The target is bacterial mycocerosic acid synthase.

Target sequence: MTTLPLNMFAVIQTHDGYSGSATGPFIEDAADWLAEAELPVPEPGPGQVLIKLRTASVNPSDLHFIKGEYGQPRIKGTPAGFEGCGDVVATGTGAEALQGQRVAFVAAGSGAWAEYVVTQALMCIPLRPDITDEDGSAQVINPMTAMAMVDIARGAGDAFVVSAATSQLGKLMCSLGRDLGLKPIAIVRRAEAVESLKELGAHEVLVTSDPDMMQKFGALSMELKPRVFLDAVTDQVSERIFCSMPNGARWVIYGKLSPELPKLTQTGQLIFMGKRIEGFWLTNWMTSTPPAGQMRVVGEVQARFADGRWKTDVSARLGLRDVVANLANALKKSDGKVIITP

Starting minibinder sequence: SRRRRREYRKFERALRRFKRERRRRGRPLSARDVYQLRLFFFFFQESGPSTREKFERFAREFLEAFRRAFGERAREILRAFMRRFRRFLFEERD

This is the structural model for those sequences.
Amino acid sequence: MTTLPLNMFAVIQTHDGYSGSATGPFIEDAADWLAEAELPVPEPGPGQVLIKLRTASVNPSDLHFIKGEYGQPRIKGTPAGFEGCGDVVATGTGAEALQGQRVAFVAAGSGAWAEYVVTQALMCIPLRPDITDEDGSAQVINPMTAMAMVDIARGAGDAFVVSAATSQLGKLMCSLGRDLGLKPIAIVRRAEAVESLKELGAHEVLVTSDPDMMQKFGALSMELKPRVFLDAVTDQVSERIFCSMPNGARWVIYGKLSPELPKLTQTGQLIFMGKRIEGFWLTNWMTSTPPAGQMRVVGEVQARFADGRWKTDVSARLGLRDVVANLANALKKSDGKVIITP
Amino acid sequence: SRRRRREYRKFERALRRFKRERRRRGRPLSARDVYQLRLFFFFFQESGPSTREKFERFAREFLEAFRRAFGERAREILRAFMRRFRRFLFEERD
């Protein structure tokens, strides 16, 4: 039996509530939003677990959150961070099945950027022994979103559009789509990614800086008839893509990487072509999906990481004590995830 | 809750018995088989079936999910395990 320390190191939030801003998931100096602290190790209540952190992963949603731009308010003095993996070292009543297991977790509210994390047992997923800590720290937010959104695309035809395709989530969707016999049309900012994304499974790759990009998309739209646009950018280019898609097309918004607000230039298409604009929110998918369906998705996600069909591309590794000083710079090299270790 | 703790104890007893039976028949469970049964139990507790009838509906959904995620052999193992686990849940006291 391991004796827990009384206190722990954490990276805490320095602001409360919502900011009212919409500046996007970018930071210039992490010290504007985060500070180092020593906190008491929390105790798990009923239905909760205490996790000793092994690895946390950084997502755009973490950056929105610390800036007060996310769908839940910040709590000053609490650790930031939404997901990671670690070992369950204590359990509250009802969570005993998880004791001693290595889990992927989503924090309750936040808290992953700390040496110890309390969260609900329901927010934890037991990890296969052959999953690495780095892959384990990113099992929920990106991969489960990829599974859910490719299922949306699969139901609407054999081609779909995916923006920000060089992101971890975009790459997961391209490879999964190809494996399911779908034809992902990937949208990227830079031509350097074209060949690697085709190798991962993109059927075609279009570059937003290409002056002919919209002409090329129009031709692909006529040929392939993509009826789902999985969009993390949500700017005027996104709107032009949506307008060039066939009858019944769905613009599925799951992120806002651009601060630009798109104007709807063709609202008649929503009426007379049956197009829709809708949101995707992983939390809503999880609450609306029966447990058997969730188990299937978890099993397939872990199988894909275990056999290498999916991998976590890591661009930087930071210790918890390095986050405040170094996170902003680490995020500039955004070819992969930033990983945090205690 | 006390219910979830009791369910966990019953699951562990069912799993230990199932492991012994498999060994006696020369068909021991692999580490992966055991992991998959624990994953089943994790999601079983999330579903919370309180009656035998609800358990049977739940079981059909999970057997198909298991087949899709892990294949037919995994479904067969789960089906056999569920027969024992059902008994511990509904026919035995703590």

Every structure and binding outcome described here comes from computation, and none has been measured.

The first trial makes the binder edit R4N, which, per the model, probably lowers affinity for the target. R4, in the binder's first helix, lies against target G94 and hydrogen bonds to its backbone. With asparagine there, the binder cannot be placed reliably. The shorter, neutral side chain may be unable to reach that target loop. The starting sequence remains the working design.

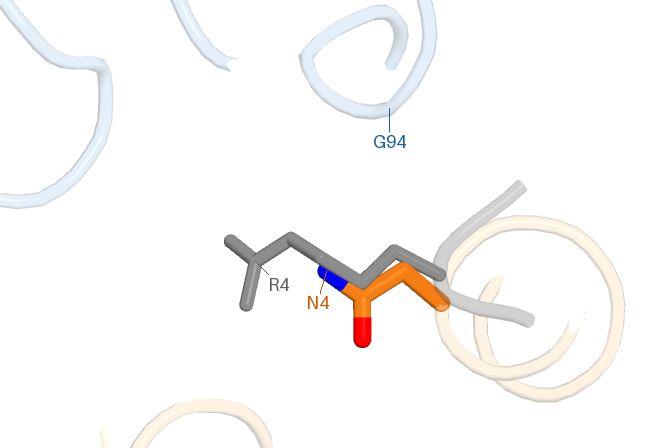
R4N is shown near target G94, with the old side chain in gray, the new one in orange and the target in blue. Throughout, dashed lines are the polar contacts of just the one model drawn; the text goes by what most predictions agree on, which may be fewer bonds.

Next, the binder is changed by S47M, and severe impairment of binding is predicted. S47, in the second helix, rests against target P291, whereas the variant has no dependable bound structure. Serine is small, and the space beside the proline ring may not admit a methionine. S47 stays.

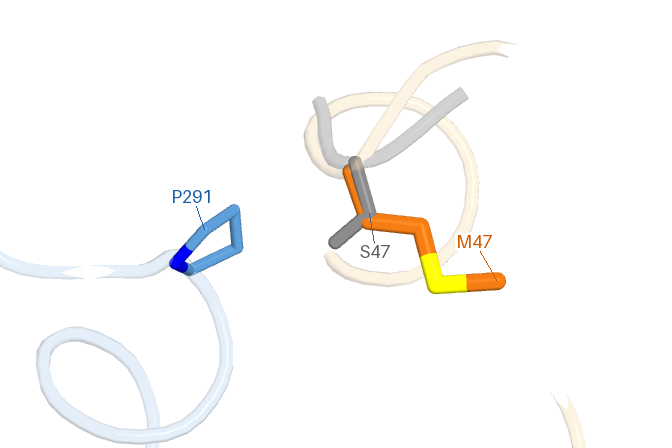
S47M is shown beside target P291.

With R4Y, the modelled association of binder and target seems to deteriorate sharply. The edit removes the arginine that hydrogen bonds to target G94, and the position of the new ring is uncertain. Taken with R4N, this suggests that a long, flexible, positive side chain suits the site better than a short amide or a rigid ring. The edit is dropped.

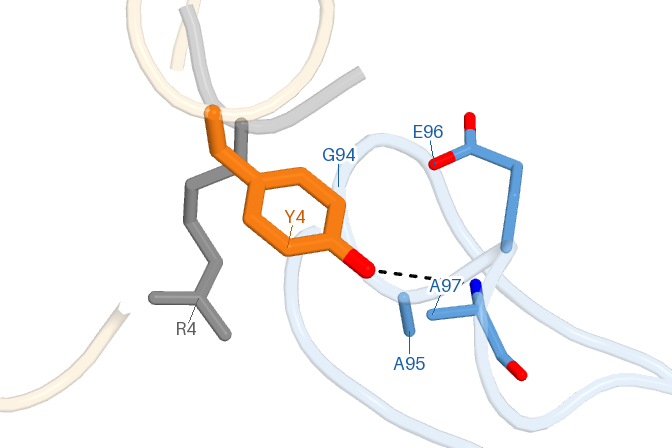
R4Y is shown with target G94, A95, E96 and A97.

Per the model, F40I in the second helix probably lowers affinity a great deal. Binder F40 only grazes target M295, and the variant yields no trustworthy complex, so the contacts do not explain so large a loss. Isoleucine, which branches close to the backbone, may disturb the binder's own helix packing. F40 is retained.

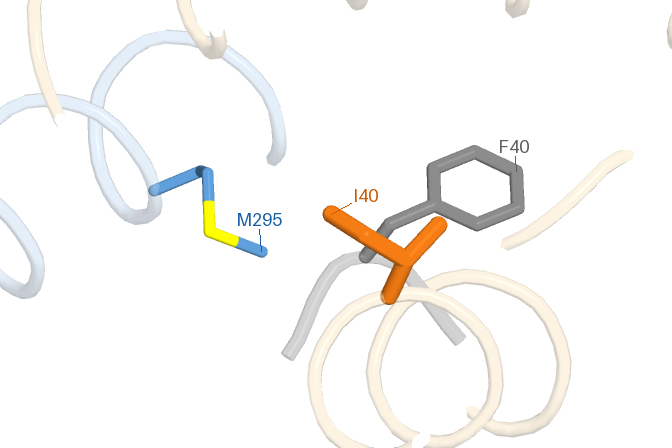
F40I is shown near target M295.

The following trial changes the neighboring binder residue by F41Y, and the predicted result is impaired binding. F41 sits against target A97, while the tyrosine variant has no clear placement. An alanine side chain offers nothing to a hydroxyl group, so the cost may come from putting a polar atom into a nonpolar contact. The working design is unchanged.

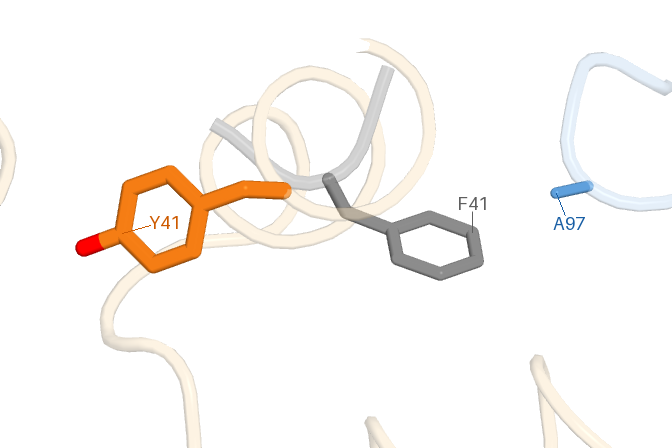
F41Y is shown beside target A97.

With S1N, R4E and Y35P together, the computed association seems to worsen greatly. Beforehand, binder S1 at the chain's tip brushes target T93 and G94, and R4 hydrogen bonds to G94. Binder Y35, in the second helix, lies along target P126, L127 and R128, with hydrogen bonds to the P126 backbone and to Q302. Afterward, no reliable arrangement emerges. Proline removes the ring and tends to break helices, and glutamate reverses the charge at position 4, but the trial cannot separate these effects. All three edits are discarded.

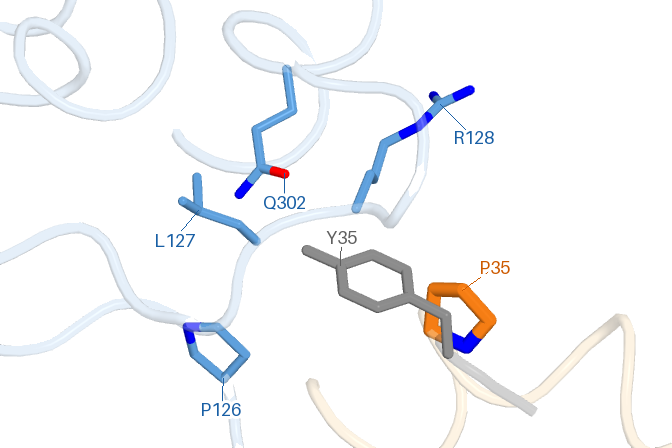
Y35P is overlaid on the earlier design's pose, with target P126, L127, R128 and Q302.

According to the model, A69R in the third helix probably weakens affinity substantially. Binder A69 fits against target R296, and the variant cannot be docked with confidence. A bulky, positive side chain here plausibly both crowds and repels the target arginine. A69 stays.

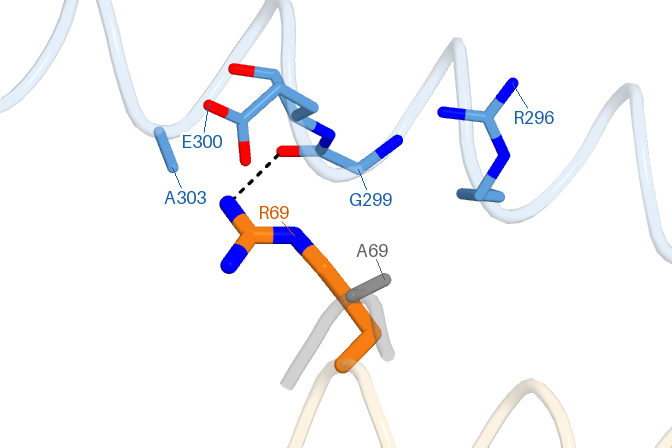
A69R is shown with target R296, G299, E300 and A303.

The binder is then changed by R4K, F43Y and E46R. What follows is a large predicted enhancement of binding. In the second helix, E46 makes only glancing contact with target L122, P291 and Q294. Its replacement, R46, settles against L122 and P291 and hydrogen bonds to the L122 backbone and to Q294. Arginine has the reach to span this gap and, unlike glutamate, can donate hydrogen bonds to carbonyl oxygens.

Binder Y43 keeps the old ring's contacts with target P291, Q294 and M295, though not V298 in this structure. Binder K4 loses the hydrogen bond to target G94 and now only skims it, and binder F42 loses contact with target L122. The new R46 interactions are a plausible source of the gain, but no edit is tested alone. All three enter the working design.

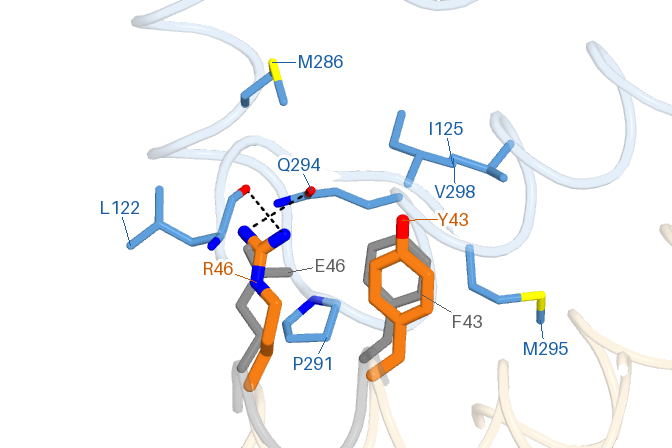
F43Y and E46R are shown with target residues including L122, P291, Q294, M295 and V298.

With R32L, E61D and R68P, the predicted association seems to fall off steeply. In the working design, second-helix R32 forms a salt bridge with target D130, although it also lies near the positive R128. In the third helix, E61 lightly touches target A292, and R68 presses against the like-charged target R296. The variant's binding mode is unresolved. Any relief from repulsion may be outweighed by losing the salt bridge or by putting proline in a helix. None of the edits is kept.

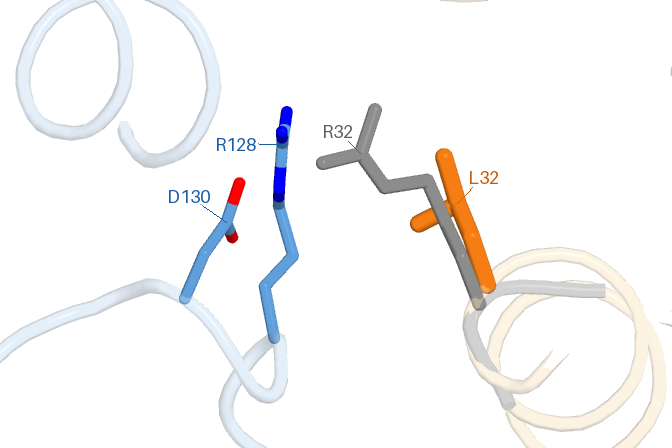
R32L is overlaid on the earlier design's pose, with target R128 and D130.

Per the model, the combination of Y35W, F42Y and F62L probably lowers affinity markedly. Binder W35 preserves the tyrosine's hydrogen bond to the target P126 backbone and its contacts from P126 to P129, and also meets Q302. Binder F42, in the second helix, nestles against target L98, C124 and P126. Y42 still touches L98 and P126, and hydrogen bonds to the backbone of A121, L122 and C124.

Against these additions, third-helix L62 retains target A292 but no longer reaches M295. Binder R32 loses its salt bridge to target D130, and binder R46 its hydrogen bond to target L122. New hydrogen bonds need not be a net gain, since they replace bonds to water and may displace existing partners. The responsible edit is unclear, and the set is rejected.

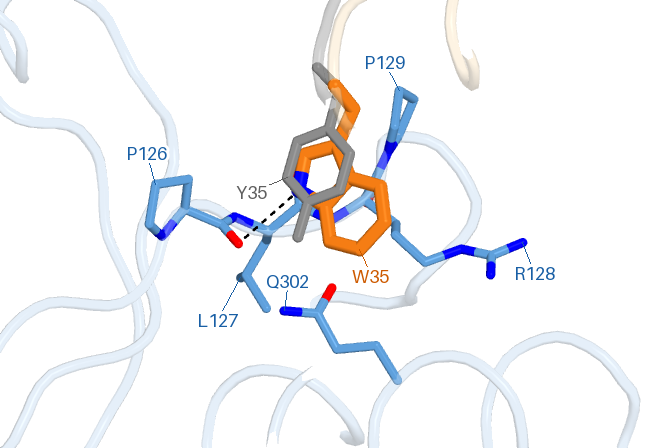
Y35W is shown with target P126, L127, R128, P129 and Q302.

The next edit is Y43N, and a major impairment of binding is expected. Binder Y43 covers P291, Q294 and M295 on a target helix, while the asparagine variant has no well-defined complex. A small polar amide probably cannot replace the broad surface that a ring presents to proline and methionine. Y43 remains.

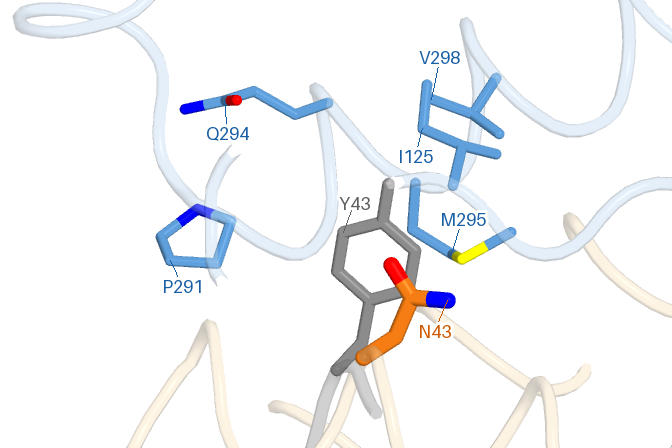
Y43N is shown with target I125, P291, Q294, M295 and V298.

With F42Q, F66W and F70I, the modelled association seems to deteriorate badly. Binder F42 contacts target L98, C124 and P126. In the third helix, F66 and F70 both lean on target M295, and F70 also meets G299. The variant gives no credible placement. One phenylalanine becomes polar, one larger, and one smaller and branched, so any of the edits could spoil the nonpolar fit. The phenylalanines are retained.

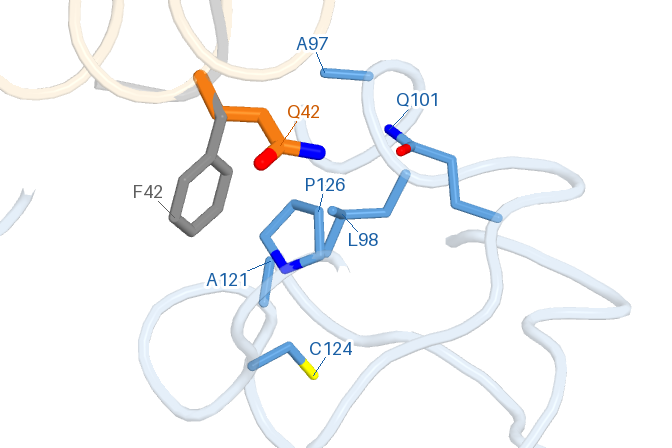
F42Q is overlaid on the earlier design's pose, with target residues including L98, A121, C124 and P126.

Per the model, R68E probably boosts affinity for the target. Binder R68 lies against target R296, bringing positive charges together. E68 keeps the side-chain contact and forms a salt bridge with R296. Because this edit stands alone, turning repulsion into attraction is the likely explanation, and it appears to outweigh a lost contact between binder Y35 and target P129. R68E joins the working design.

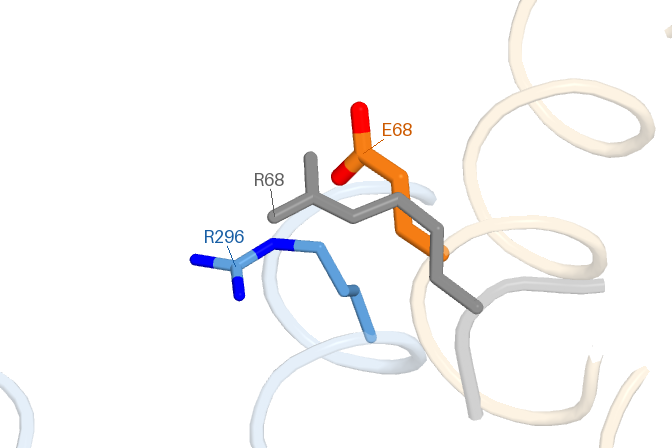
R68E is shown beside target R296.

The binder is next changed by A65W, and the computed consequence is strongly impaired binding. A65, in the third helix, sits against target A292, and with tryptophan the bound arrangement becomes uncertain. Contact between alanines implies closely spaced helices, which the large ring probably forces apart. The edit is set aside.

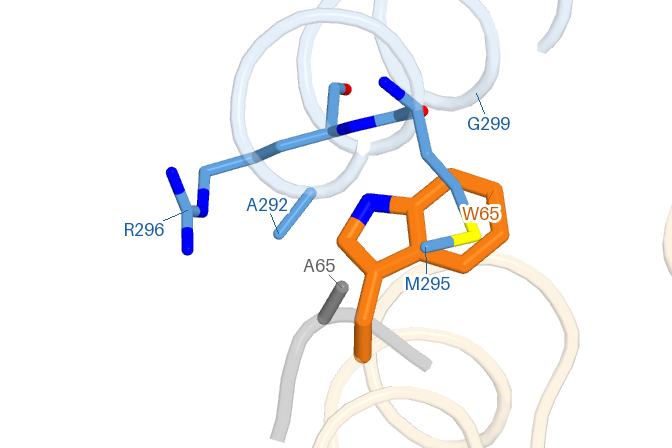
A65W is shown with target A292, M295, R296 and G299.

With Y35W alone, the predicted association seems to weaken greatly. Binder Y35 follows the target loop from P126 to R128 and hydrogen bonds to the P126 backbone and to Q302. This time the tryptophan variant cannot be positioned reliably. Tyrosine's hydroxyl can both donate and accept hydrogen bonds, whereas the bulkier tryptophan's ring nitrogen only donates, which may make it a poorer fit. Y35 stays.

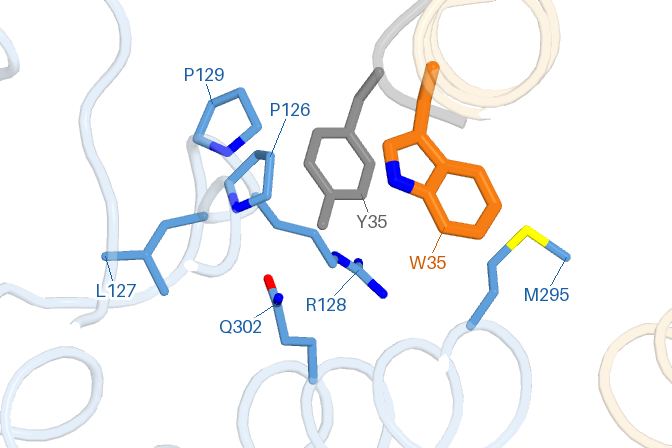
Y35W is overlaid on the earlier design's pose, with target P126 through P129, M295 and Q302.

According to the model, Y35A probably reduces affinity by a wide margin. Binder A35 makes only faint contact with target R128 and P129, and the tyrosine's close fit along the loop and its hydrogen bonds to P126 and Q302 are gone. A new contact between binder A69 and target G299 evidently does not compensate. Losses with both larger and smaller residues suggest a preference for tyrosine's shape and chemistry. The edit is dropped.

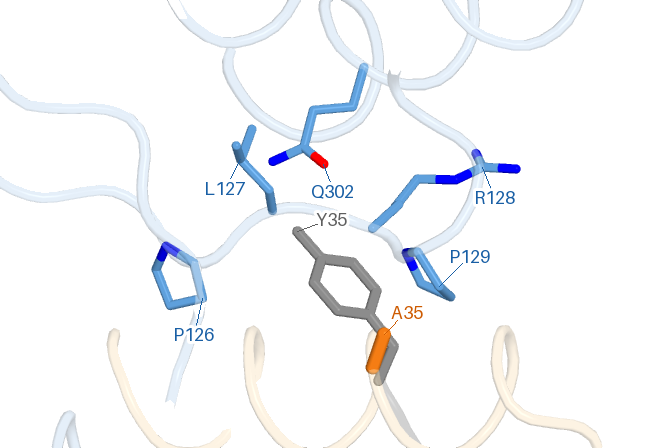
Y35A is shown with target P126, L127, R128, P129 and Q302.

The binder is changed by Y43I, and severe impairment of binding is predicted. In the working design, Y43 spans target P291, Q294, M295 and V298, while the variant's contacts cannot be assigned with confidence. Since nonpolar isoleucine fares poorly, as polar asparagine does, the site seems to need a flat aromatic ring as well as hydrophobicity. Y43 is kept.

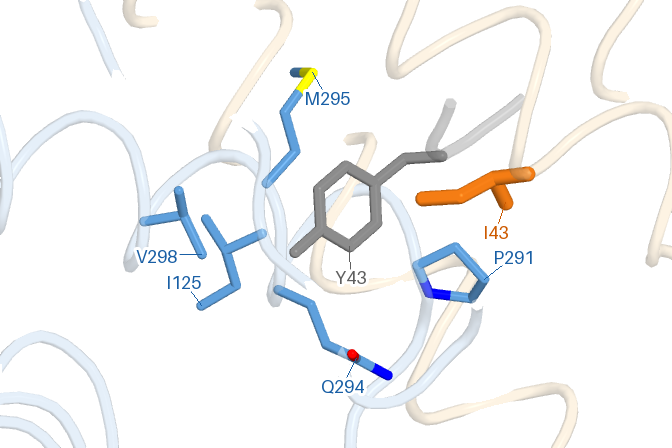
Y43I is overlaid on the earlier design's pose, with target I125, P291, Q294, M295 and V298.

The best design overall carries R4K, F43Y, E46R and R68E. It is predicted to bind far better than the starting design, and its interface is modelled with confidence.

Final sequence: SRRKRREYRKFERALRRFKRERRRRGRPLSARDVYQLRLFFFYFQRSGPSTREKFERFAREFLEAFREAFGERAREILRAFMRRFRRFLFEERD

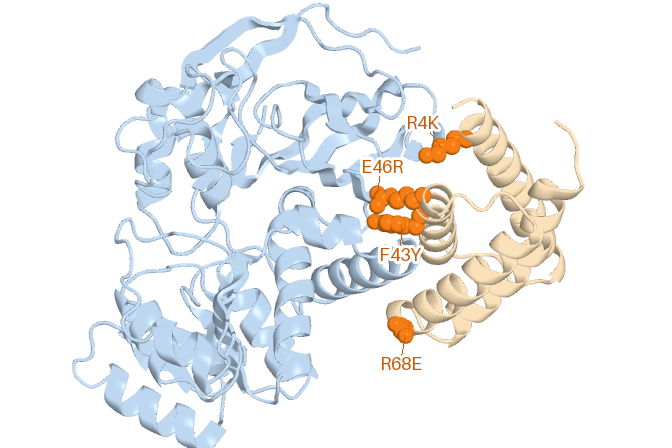
The whole final complex is shown with the target in pale blue, the binder in pale orange and the side chains changed by R4K, F43Y, E46R and R68E as orange spheres.

For this target, the predictions favor a binder whose second and third helices present a largely aromatic face. Binder position 35 is best served by tyrosine, which lies along target P126 to R128 and hydrogen bonds to P126 and Q302. Position 43 calls for an aromatic ring against the target helix from P291 to V298. Binder L39, F62, F66 and F70 supply nonpolar contact around target M295 and G299, and binder F42 covers target L98, A121, C124 and P126. Support for these is less direct, since L39 is never edited and the others change only in combination.

Around that face, the predictions favor a negative residue at binder position 68, opposite target R296. They also favor arginine at 46, reaching target Q294 and the backbone of L122 and C124, although it arrives with other edits. In the first helix, the best design keeps a long, positive side chain at 4, a salt bridge from R5 to target E96, and Y8 against target E96 and A97.

The predictions argue against bulk at binder positions 47, 65 and 69, positive charge facing target R296, nonaromatic residues at 43, and replacing Y35. F40 and F41 appear best left alone despite their modest contacts, and proline within the helices is probably worth avoiding.